The starting design is a nanobody of 115 residues, modelled against a CENP-V/GFA domain-containing protein from leotiomyceta. Every structure and outcome here comes from computation, and no affinity has been measured.

Target: MEGTCLCGAVTVTINDSELFSRPRGHLCHCLNCRKTASSAFGSNLAIESEKVTIKGAENMNVYADYDTTSGKCVRRHFCKTCGNPIQSIAEAYPGKTILKMGIFEKVMTPEWESFVKDRHPWISGLEGAVQFKAESGGEKV

Starting nanobody: QVQLVESGGALVQPGGSLRLSCAASGFFSSVLDLRWYRQAPGKEREWVAGMLVPFDFESYEDSVKGRFTISRDDARNTVYLQMNSLKPEDTAVYYCNVDADRDYWGQGTQVTVSS

The predicted pose of the binder on its target:
């Protein structure tokens, strides 16, 4: 599956034949994900970095974000021309990347939502998705 | 049908350590998370620790952070809870939970921290 930034300078290919048969997608309602997405929530795919190919990676800039719950750095990648968020790479999760799913035409149904304590009150929880109060894998609501 | 069986609960003195095990009788088709809960007498069941399996993301309830560690051994089909620096308030029945194609619970194992 392939996605491109708004201007086309960055192309992301997901190399996983089980992409839609194995759940990995989630929504995140924390403020940093809302800012990154410029949206009411972030739409994310957590995936092994070796399954992701980025064409035009030289057209990305990186923001090193230390303002995180863990205190560890999250490196936020975005297209330097159009500003489109591409991925986040967290020190806390080596070997993984968090793809920003807004660059893809097709997005799997999210399997969970994180930081639902920060979800805007006018947004309902996604039916069938696991609701984590804060961090993914943490306390459920 | 898969069954979960907890073991390792015991009577220990304050400051002691225990390792709880949760063995599955079969394989799950798709696992989202692995969790430990506990229930003290007369109280509601509370979440203790969790691991989001696709990426091994660990999370802990505040009162156990730095003392408890969740882990797994896929080859043995087993989830663990390492409990260190145990306190009397950790006294409870501990339950493992697996969220997969459906929600699976074990029968619980009793942990008692008392001098």
């Amino acid at each position: 599956m392939e996605g491109t930034c708004l201007c086309g300078a960055v192309t992301v290919t997901i190399n996983d034949s089980e992409l839609f048969s194995r759940p990995r997608g989630h929504l995140c309602h924390c403020l940093n994900c809302r800012k990154t997405a410029s949206s009411a929530f972030g739409s994310n795919l957590a995936i092994e970095s070796e399954k992701v190919t980025i064409k035009g990676a030289e057209n990305m800039n990186v923001y090193a974000d230390y303002d995180t719950t863990s205190g560890k750095c999250v490196r936020r990648h975005f297209c330097k021309t159009c500003g489109n968020p591409i991925q986040s790479i967290a020190e806390a999760y080596p070997g993984k990347t968090i793809l920003k799913m807004g660059i893809f035409e097709k997005v799997m149904t999210p399997e969970w939502e994180s930081f639902v304590k920060d979800r805007h009150p006018w947004i309902s929880g996604l039916e069938g998705a696991v609701q984590f109060k804060a961090e993914s894998g943490g306390e459920k609501v | 049908q898969v069954q979960l069986v907890e073991s390792g609960g015991a009577l220990v003195q304050p400051g002691g350590s225990l390792r709880l095990s949760c063995a599955a009788s079969g394989f799950f088709s798709s696992v989202l998370d692995l969790r430990w809960y506990r229930q003290a007498p007369g109280k509601e069941r509370e979440w203790v620790a969790g691991m989001l399996v696709p990426f091994d993301f660990e999370s802990y309830e505040d009162s156990v952070k730095g003392r408890f560690t969740i882990s797994r051994d896929d080859a043995r089909n087993t989830v663990y809870l390492q409990m260190n620096s145990l306190k009397p308030e950790d006294t409870a029945v501990y339950y493992c939970n697996v969220d997969a194609d459906r929600d699976y619970w074990g029968q619980g194992t009793q942990v008692t921290v008392s001098s």

Numbering runs sequentially along each chain, without an antibody scheme. In CDR1, Leu32 rests on target Trp112 and Val130, while Arg35 hydrogen-bonds to the backbone of target Gly137 and Gly138. Asp33 and CDR3's Asp99 form salt bridges with target Lys140, and framework Trp47 lies against target Gly138 and Glu139. In CDR2, Leu52 contacts target Trp112, Phe132, Ser136 and Gly137, and Phe55 contacts target Arg24, Ala46, Ile47 and Lys96. Phe57 meets target Tyr93, and Ser59 hydrogen-bonds to target Glu135.

Each trial mutates the reference, the best design so far. Residues belong to the binder unless marked as the target's.

Trial 1. Would serine in place of Leu32, isoleucine in place of Leu52 and threonine in place of Ser59 be worth keeping?

Prediction: No, binding declines sharply. No reliable pose emerges, so any explanation is tentative. Both leucines lay against target Trp112, and shrinking one while reshaping the other may spoil that hydrophobic fit.

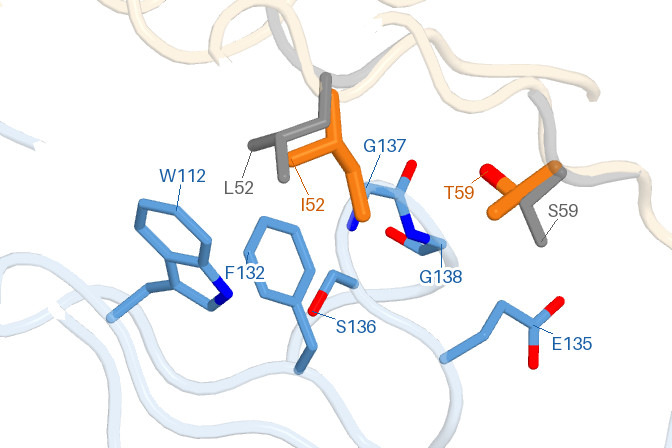
Ile52 and Thr59, overlaid on the reference pose near target Trp112 and Glu135, with old side chains gray, new ones orange and target residues blue. Each close-up shows one of several predicted models, with close polar atoms joined by dashes; the discussion ignores those that don't recur across predictions.

Trial 2. Does a variant with serine in place of Met51, tyrosine in place of Phe55 and methionine in place of Phe57 gain or lose affinity?

Prediction: It loses affinity, and its placement is uncertain. Met51 only grazed the target, so altering the two contacting rings is a plausible cause.

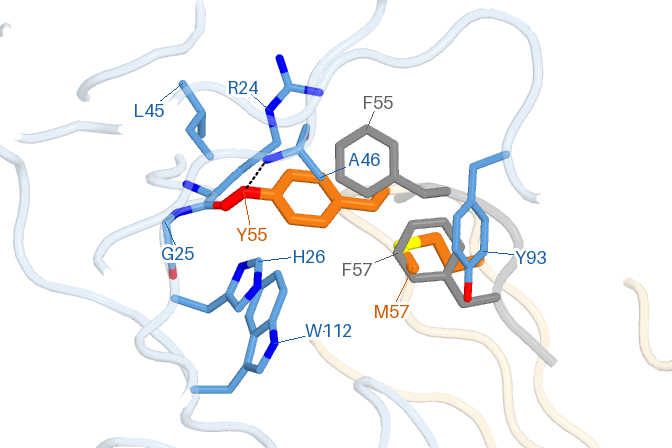
Tyr55 and Met57 with target Arg24, Ala46 and Tyr93.

Trial 3. Do leucine in place of Asp33, asparagine in place of both Gly50 and Leu52, and arginine in place of Ser59 raise binding?

Prediction: They don't; they lower it greatly, leaving no dependable pose. Leucine cannot form a salt bridge with target Lys140, and polar asparagine probably suits target Trp112 and Phe132 poorly.

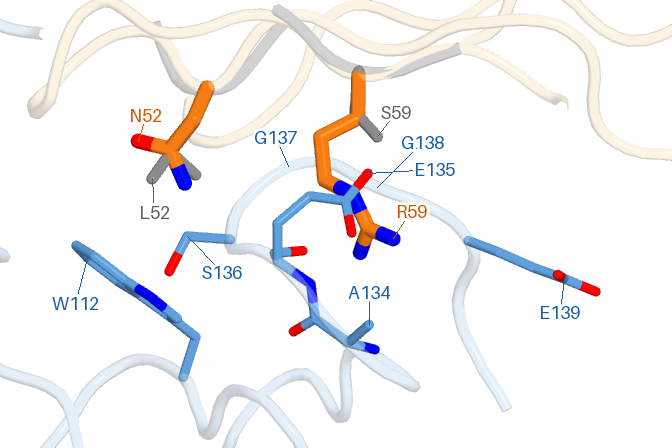
Arg59 and Asn52, overlaid on the reference pose near target Trp112 and Glu135.

Trial 4. With isoleucine in place of Phe28, arginine in place of Ser30, leucine in place of Asp33 and serine in place of Phe57, would binding remain the same?

Prediction: No, it would decrease. The pose is unresolved, but the mutations remove both a charge partner for target Lys140 and the ring against target Tyr93.

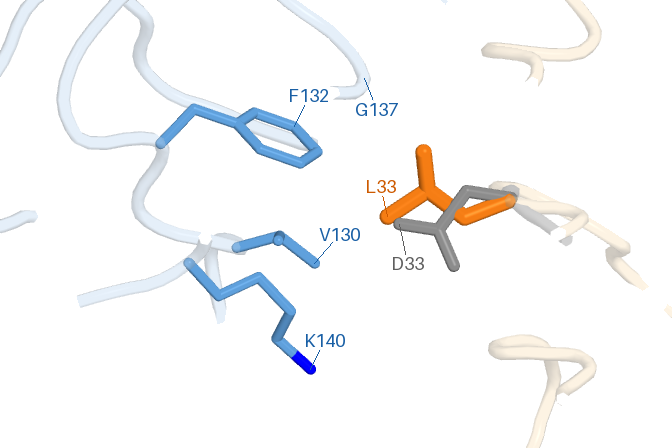
Leu33 with target Val130, Phe132 and Lys140.

Trial 5. Does binding go up, go down or stay flat with leucine in place of Arg35, phenylalanine in place of Leu52 and arginine in place of Phe57?

Prediction: Down. The pose shifts. Phe52 keeps leucine's partners, and Arg57 hydrogen-bonds to target Tyr93 and Ser136. However, Leu35 loses the bonds to the target's glycines and Trp47 lifts away, which may outweigh the gains.

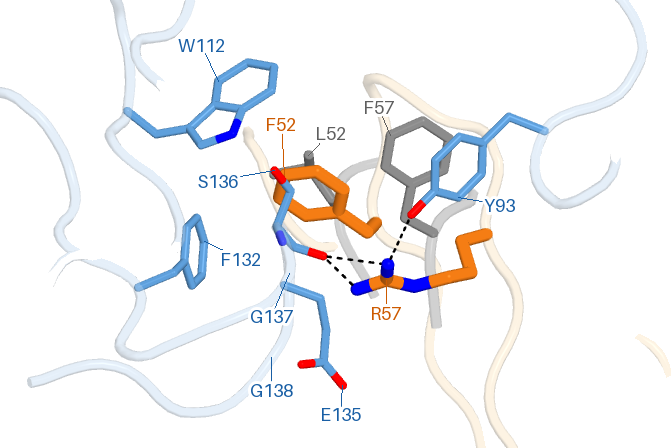
Phe52 and Arg57 with target Tyr93, Trp112 and Ser136.

Trial 6. Would adopting tyrosine in place of Ser29 and asparagine in place of Ser30 help binding?

Prediction: No, binding declines, and the pose is uncertain. Neither serine touched the target consistently, so the contacts offer no explanation.

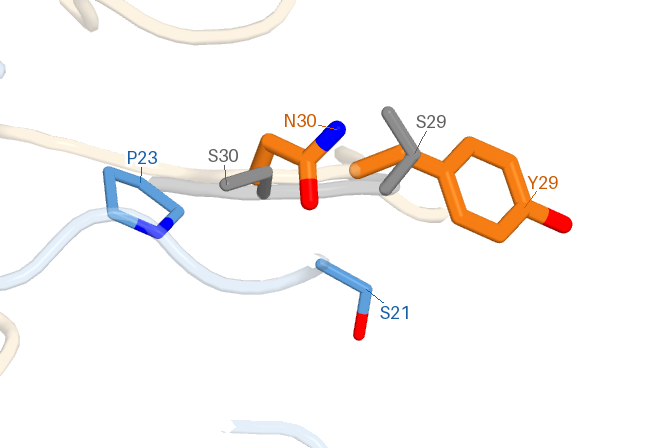
Tyr29 and Asn30 with target Ser21 and Pro23.

Trial 7. Is affinity gained or lost with tyrosine in place of Ser29 and valine in place of Pro54?

Prediction: Much is lost, with no trustworthy pose. Neither original residue had a stable contact. Removing proline could loosen CDR2, but that is conjecture.

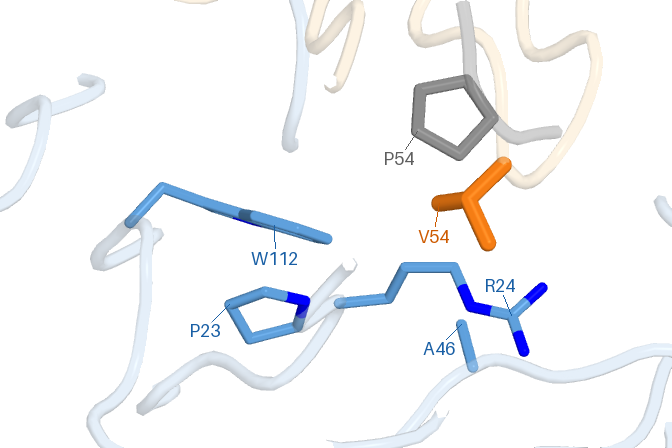
Val54 with target Arg24, Ala46 and Trp112.

Trial 8. Is binding raised by aspartate in place of Ser30, arginine in place of Asp33, phenylalanine in place of Met51 and methionine in place of Phe57?

Prediction: It isn't; it falls steeply. The variant cannot be placed reliably, though reversing the charge beside target Lys140 plausibly turns attraction into repulsion.

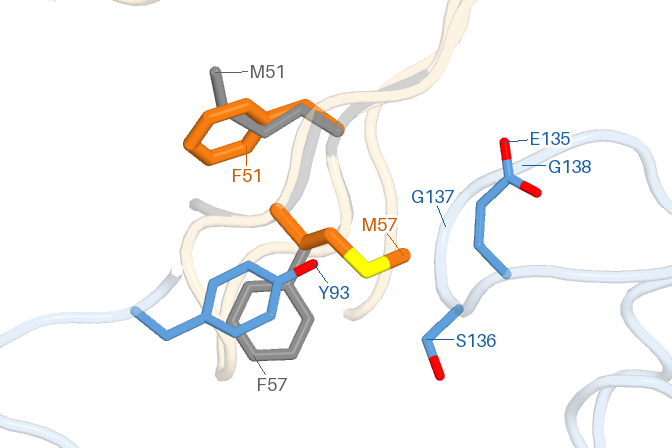
Met57 and Phe51, overlaid on the reference pose near target Tyr93 and Gly137.

Trial 9. If asparagine in place of Ser30, leucine in place of Phe55 and tyrosine in place of Asp99 were the only differences, would binding hold steady?

Prediction: No, it would increase greatly, and this variant becomes the reference. Asn30 reaches target Arg22, Leu55 settles against target Ala46 and Tyr93, and Tyr99 trades a salt bridge for packing on target Val130. Pro54 gains contact with target Trp112 and a backbone hydrogen bond to target Lys96, although Ser59 loses its bond. Better nonpolar fit may explain the gain, but no single mutation can be credited.

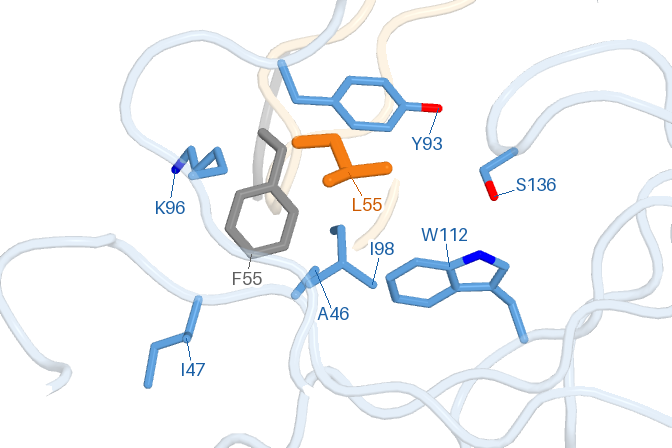
Leu55 with target Ala46, Tyr93 and Lys96.

Trial 10. Up, down or flat: how do tyrosine in place of Asp33 and glutamine in place of Ser59 affect binding?

Prediction: Far down, without a credible pose. Ser59 was barely engaged, whereas Asp33 supplied the remaining salt bridge to target Lys140, making its loss the likelier cause.

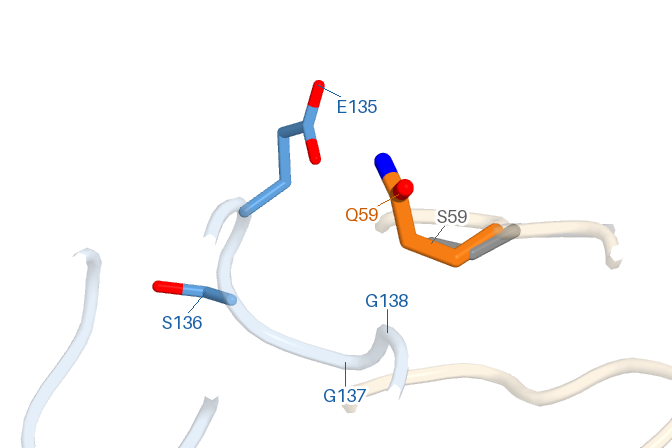
Gln59 with target Glu135 through Gly138.

Trial 11. Would valine in place of Pro54 and alanine in place of Phe57 be worth adopting?

Prediction: Yes, binding improves, and both join the reference. Val54 keeps the backbone bond to target Lys96 and the contact with target Arg24, exchanging target Trp112 for Ala46. Ala57 still touches target Tyr93, so a ring seems unnecessary there. Leu55 adds contact with target Lys96, and Ser59 returns to target Glu135. Val54 also appeared in trial 7, suggesting that its surroundings matter.

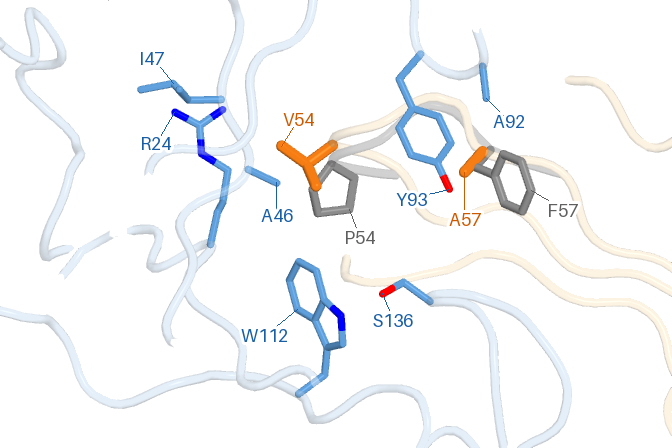
Val54 and Ala57 with target Arg24, Ala46 and Tyr93.

Trial 12. Does the binder gain or lose affinity with threonine in place of Arg35, valine in place of Leu55 and glutamine in place of Asn97?

Prediction: It loses affinity. Gln97 gains a hydrogen bond to target Lys140, but Thr35 appears too short to reach the target's glycines. Both Val54 and Val55 lose touch with target Ala46.

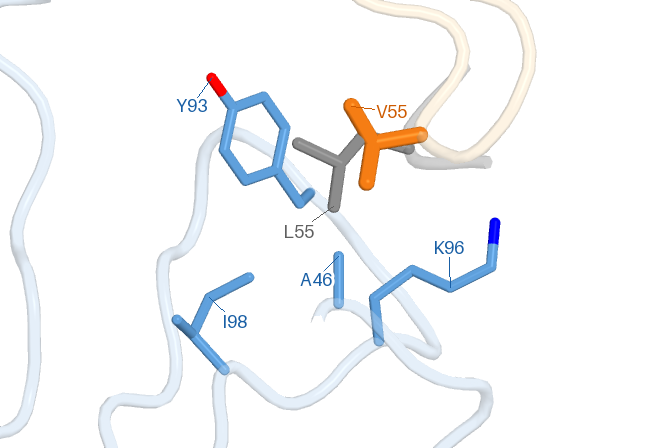
Val55 with target Ala46, Tyr93 and Lys96.

Trial 13. Do tyrosine in place of Arg35, aspartate in place of Val54, tryptophan in place of Asp56 and lysine in place of Ser59 strengthen binding?

Prediction: They don't; they weaken it greatly. The contacts explain this poorly, since Tyr35 preserves the backbone bonds and Asp54 gains a salt bridge with target Arg22. The cost may lie in position 54 leaving target Ala46, Leu55 leaving target Lys96, or position 59 losing its hydrogen bond to target Glu135.

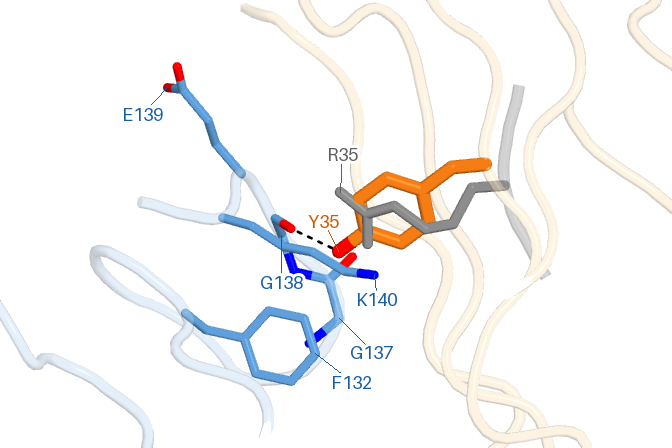
Tyr35 with target Gly137, Gly138 and Lys140.

Trial 14. Would binding stay the same with leucine in place of Arg35, tyrosine in place of Leu55 and glycine in place of Asn97?

Prediction: No, it would drop sharply. Tyr55 reaches target His26 and Ile98 but leaves target Lys96, and Asp103 pairs with target Lys140. Leucine's side chain cannot make the hydrogen bonds of Arg35, probably an important loss.

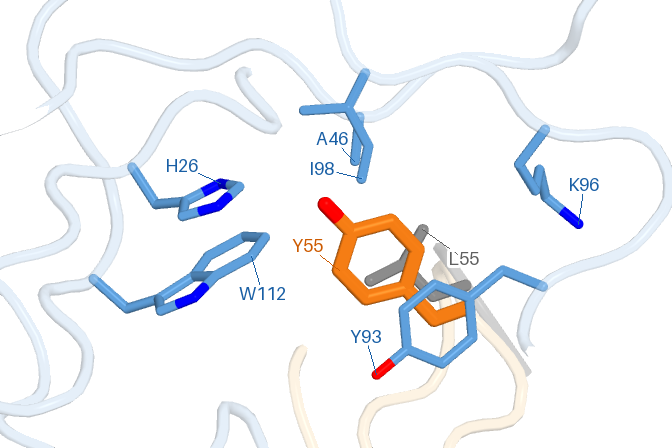
Tyr55 with target His26, Ala46, Tyr93 and Ile98.

Trial 15. Which way does binding move with lysine in place of Asp33, proline in place of Arg35, phenylalanine in place of Leu52 and glutamate in place of Asp56?

Prediction: Steeply down, and no pose is convincing. Lys33 may repel target Lys140, while proline cannot donate hydrogen bonds and may distort its strand.

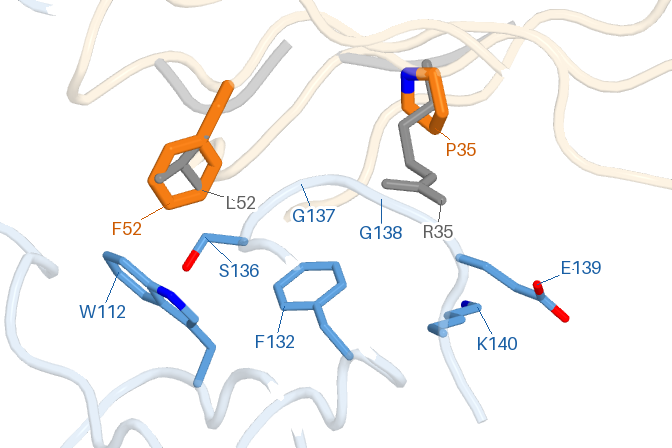
Phe52 and Pro35 with target Trp112, Gly137 and Lys140.

Trial 16. Would leucine in place of Asp33 and arginine in place of Tyr99 be worth keeping?

Prediction: No, binding declines greatly. Leu33 contacts target Val130 and Phe132, and Arg99 leaves target Val130 to hydrogen-bond to the backbone of target Gly128. The salt bridge disappears, along with Arg35's hydrogen bonds. Asp33 may therefore help hold Arg35 and target Lys140 together by offsetting their positive charges.

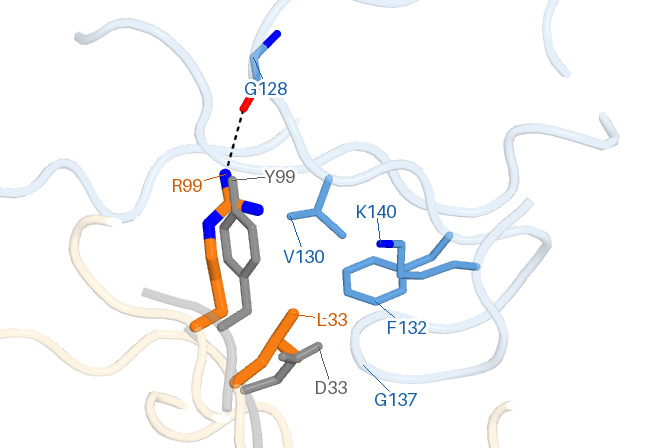
Leu33 and Arg99 with target Gly128, Val130 and Lys140.

Trial 17. Does a variant with isoleucine in place of Phe28 and tyrosine in place of Ser29 gain or lose affinity?

Prediction: It loses a great deal. Neither position engages the target before or after. Leu52 slips from target Gly137 and Ser59 loses packing on target Glu135, so the effect may be indirect, perhaps through CDR1's shape.

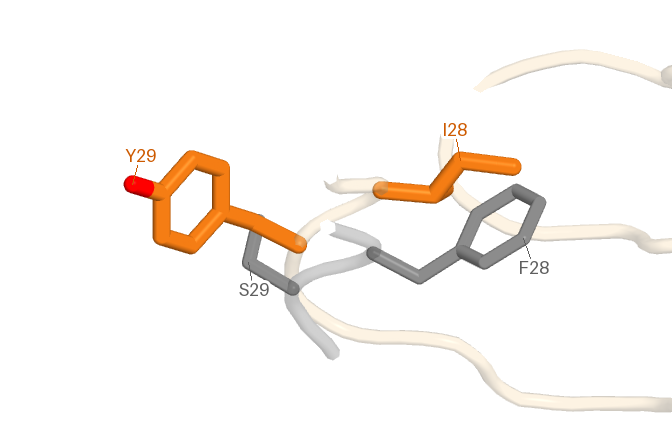
Ile28 and Tyr29, with no target residue near enough to draw.

Trial 18. Is binding raised by tyrosine in place of Ser29, alanine in place of Val31, isoleucine in place of Ala100 and lysine in place of Asp101?

Prediction: It is, and all four are kept. Tyr29 now lies against target Arg22 and makes a backbone hydrogen bond to it. Val54 also reaches that arginine, and Leu55 gains target Ile98, although Arg72 comes near target Arg22's like charge. Ala31 only brushes target Pro23, and the CDR3 mutations make no lasting contact. Tyr29 featured in three losing variants, so any benefit seems to depend on the accompanying mutations.

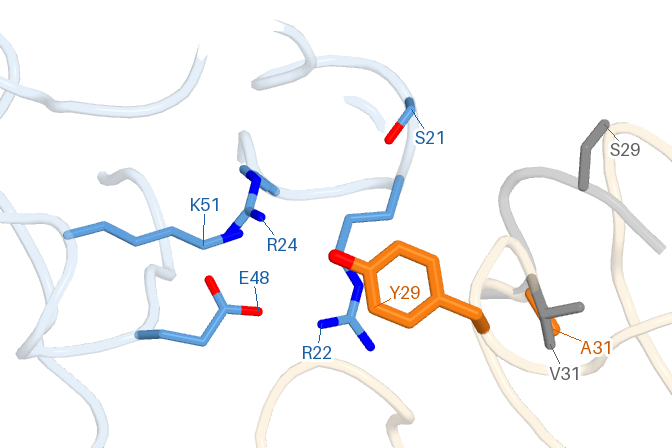
Tyr29 and Ala31 near target Arg22 and Arg24, with the previous binder overlaid on the new pose.

The best design overall combines the mutations of trials 9, 11 and 18. It is predicted to bind far better than the start, with a confidently modelled interface.

Final nanobody: QVQLVESGGALVQPGGSLRLSCAASGFFYNALDLRWYRQAPGKEREWVAGMLVVLDAESYEDSVKGRFTISRDDARNTVYLQMNSLKPEDTAVYYCNVYIKRDYWGQGTQVTVSS

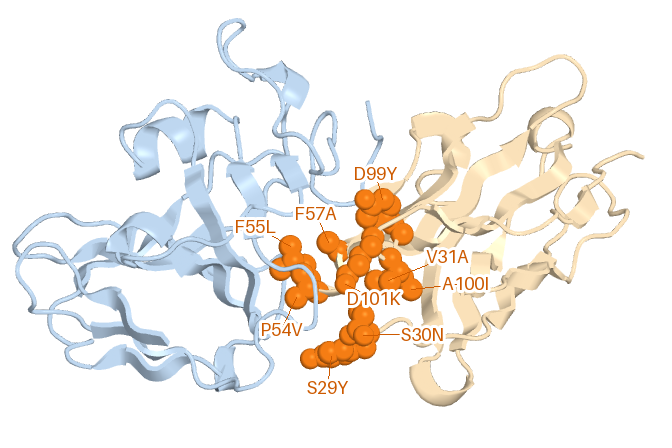
The final complex, with the target pale blue, the binder pale orange and mutated side chains as orange spheres.

For this target, the predictions favor Asp33 paired with target Lys140, beside Arg35 donating hydrogen bonds to the target's Gly137 and Gly138 backbone. They favor hydrophobic cover for target Trp112, Val130 and Phe132, supplied by Leu32, Leu52 and Tyr99, with Trp47 against the target's tail. Modest aliphatic side chains at 54, 55 and 57 suit the surface around target Ala46 and Tyr93. At the edges, Asp56 pairs with target Lys96, small polar Ser59 bonds to target Glu135, and Tyr29 meets target Arg22 in a suitable loop context.

The predictions argue against removing or reversing the charge at 33, replacing Arg35 or either of Leu32 and Leu52, enlarging Ser59, or putting an aromatic ring at 55. Because mutations always came in groups, these preferences are inferences from combinations.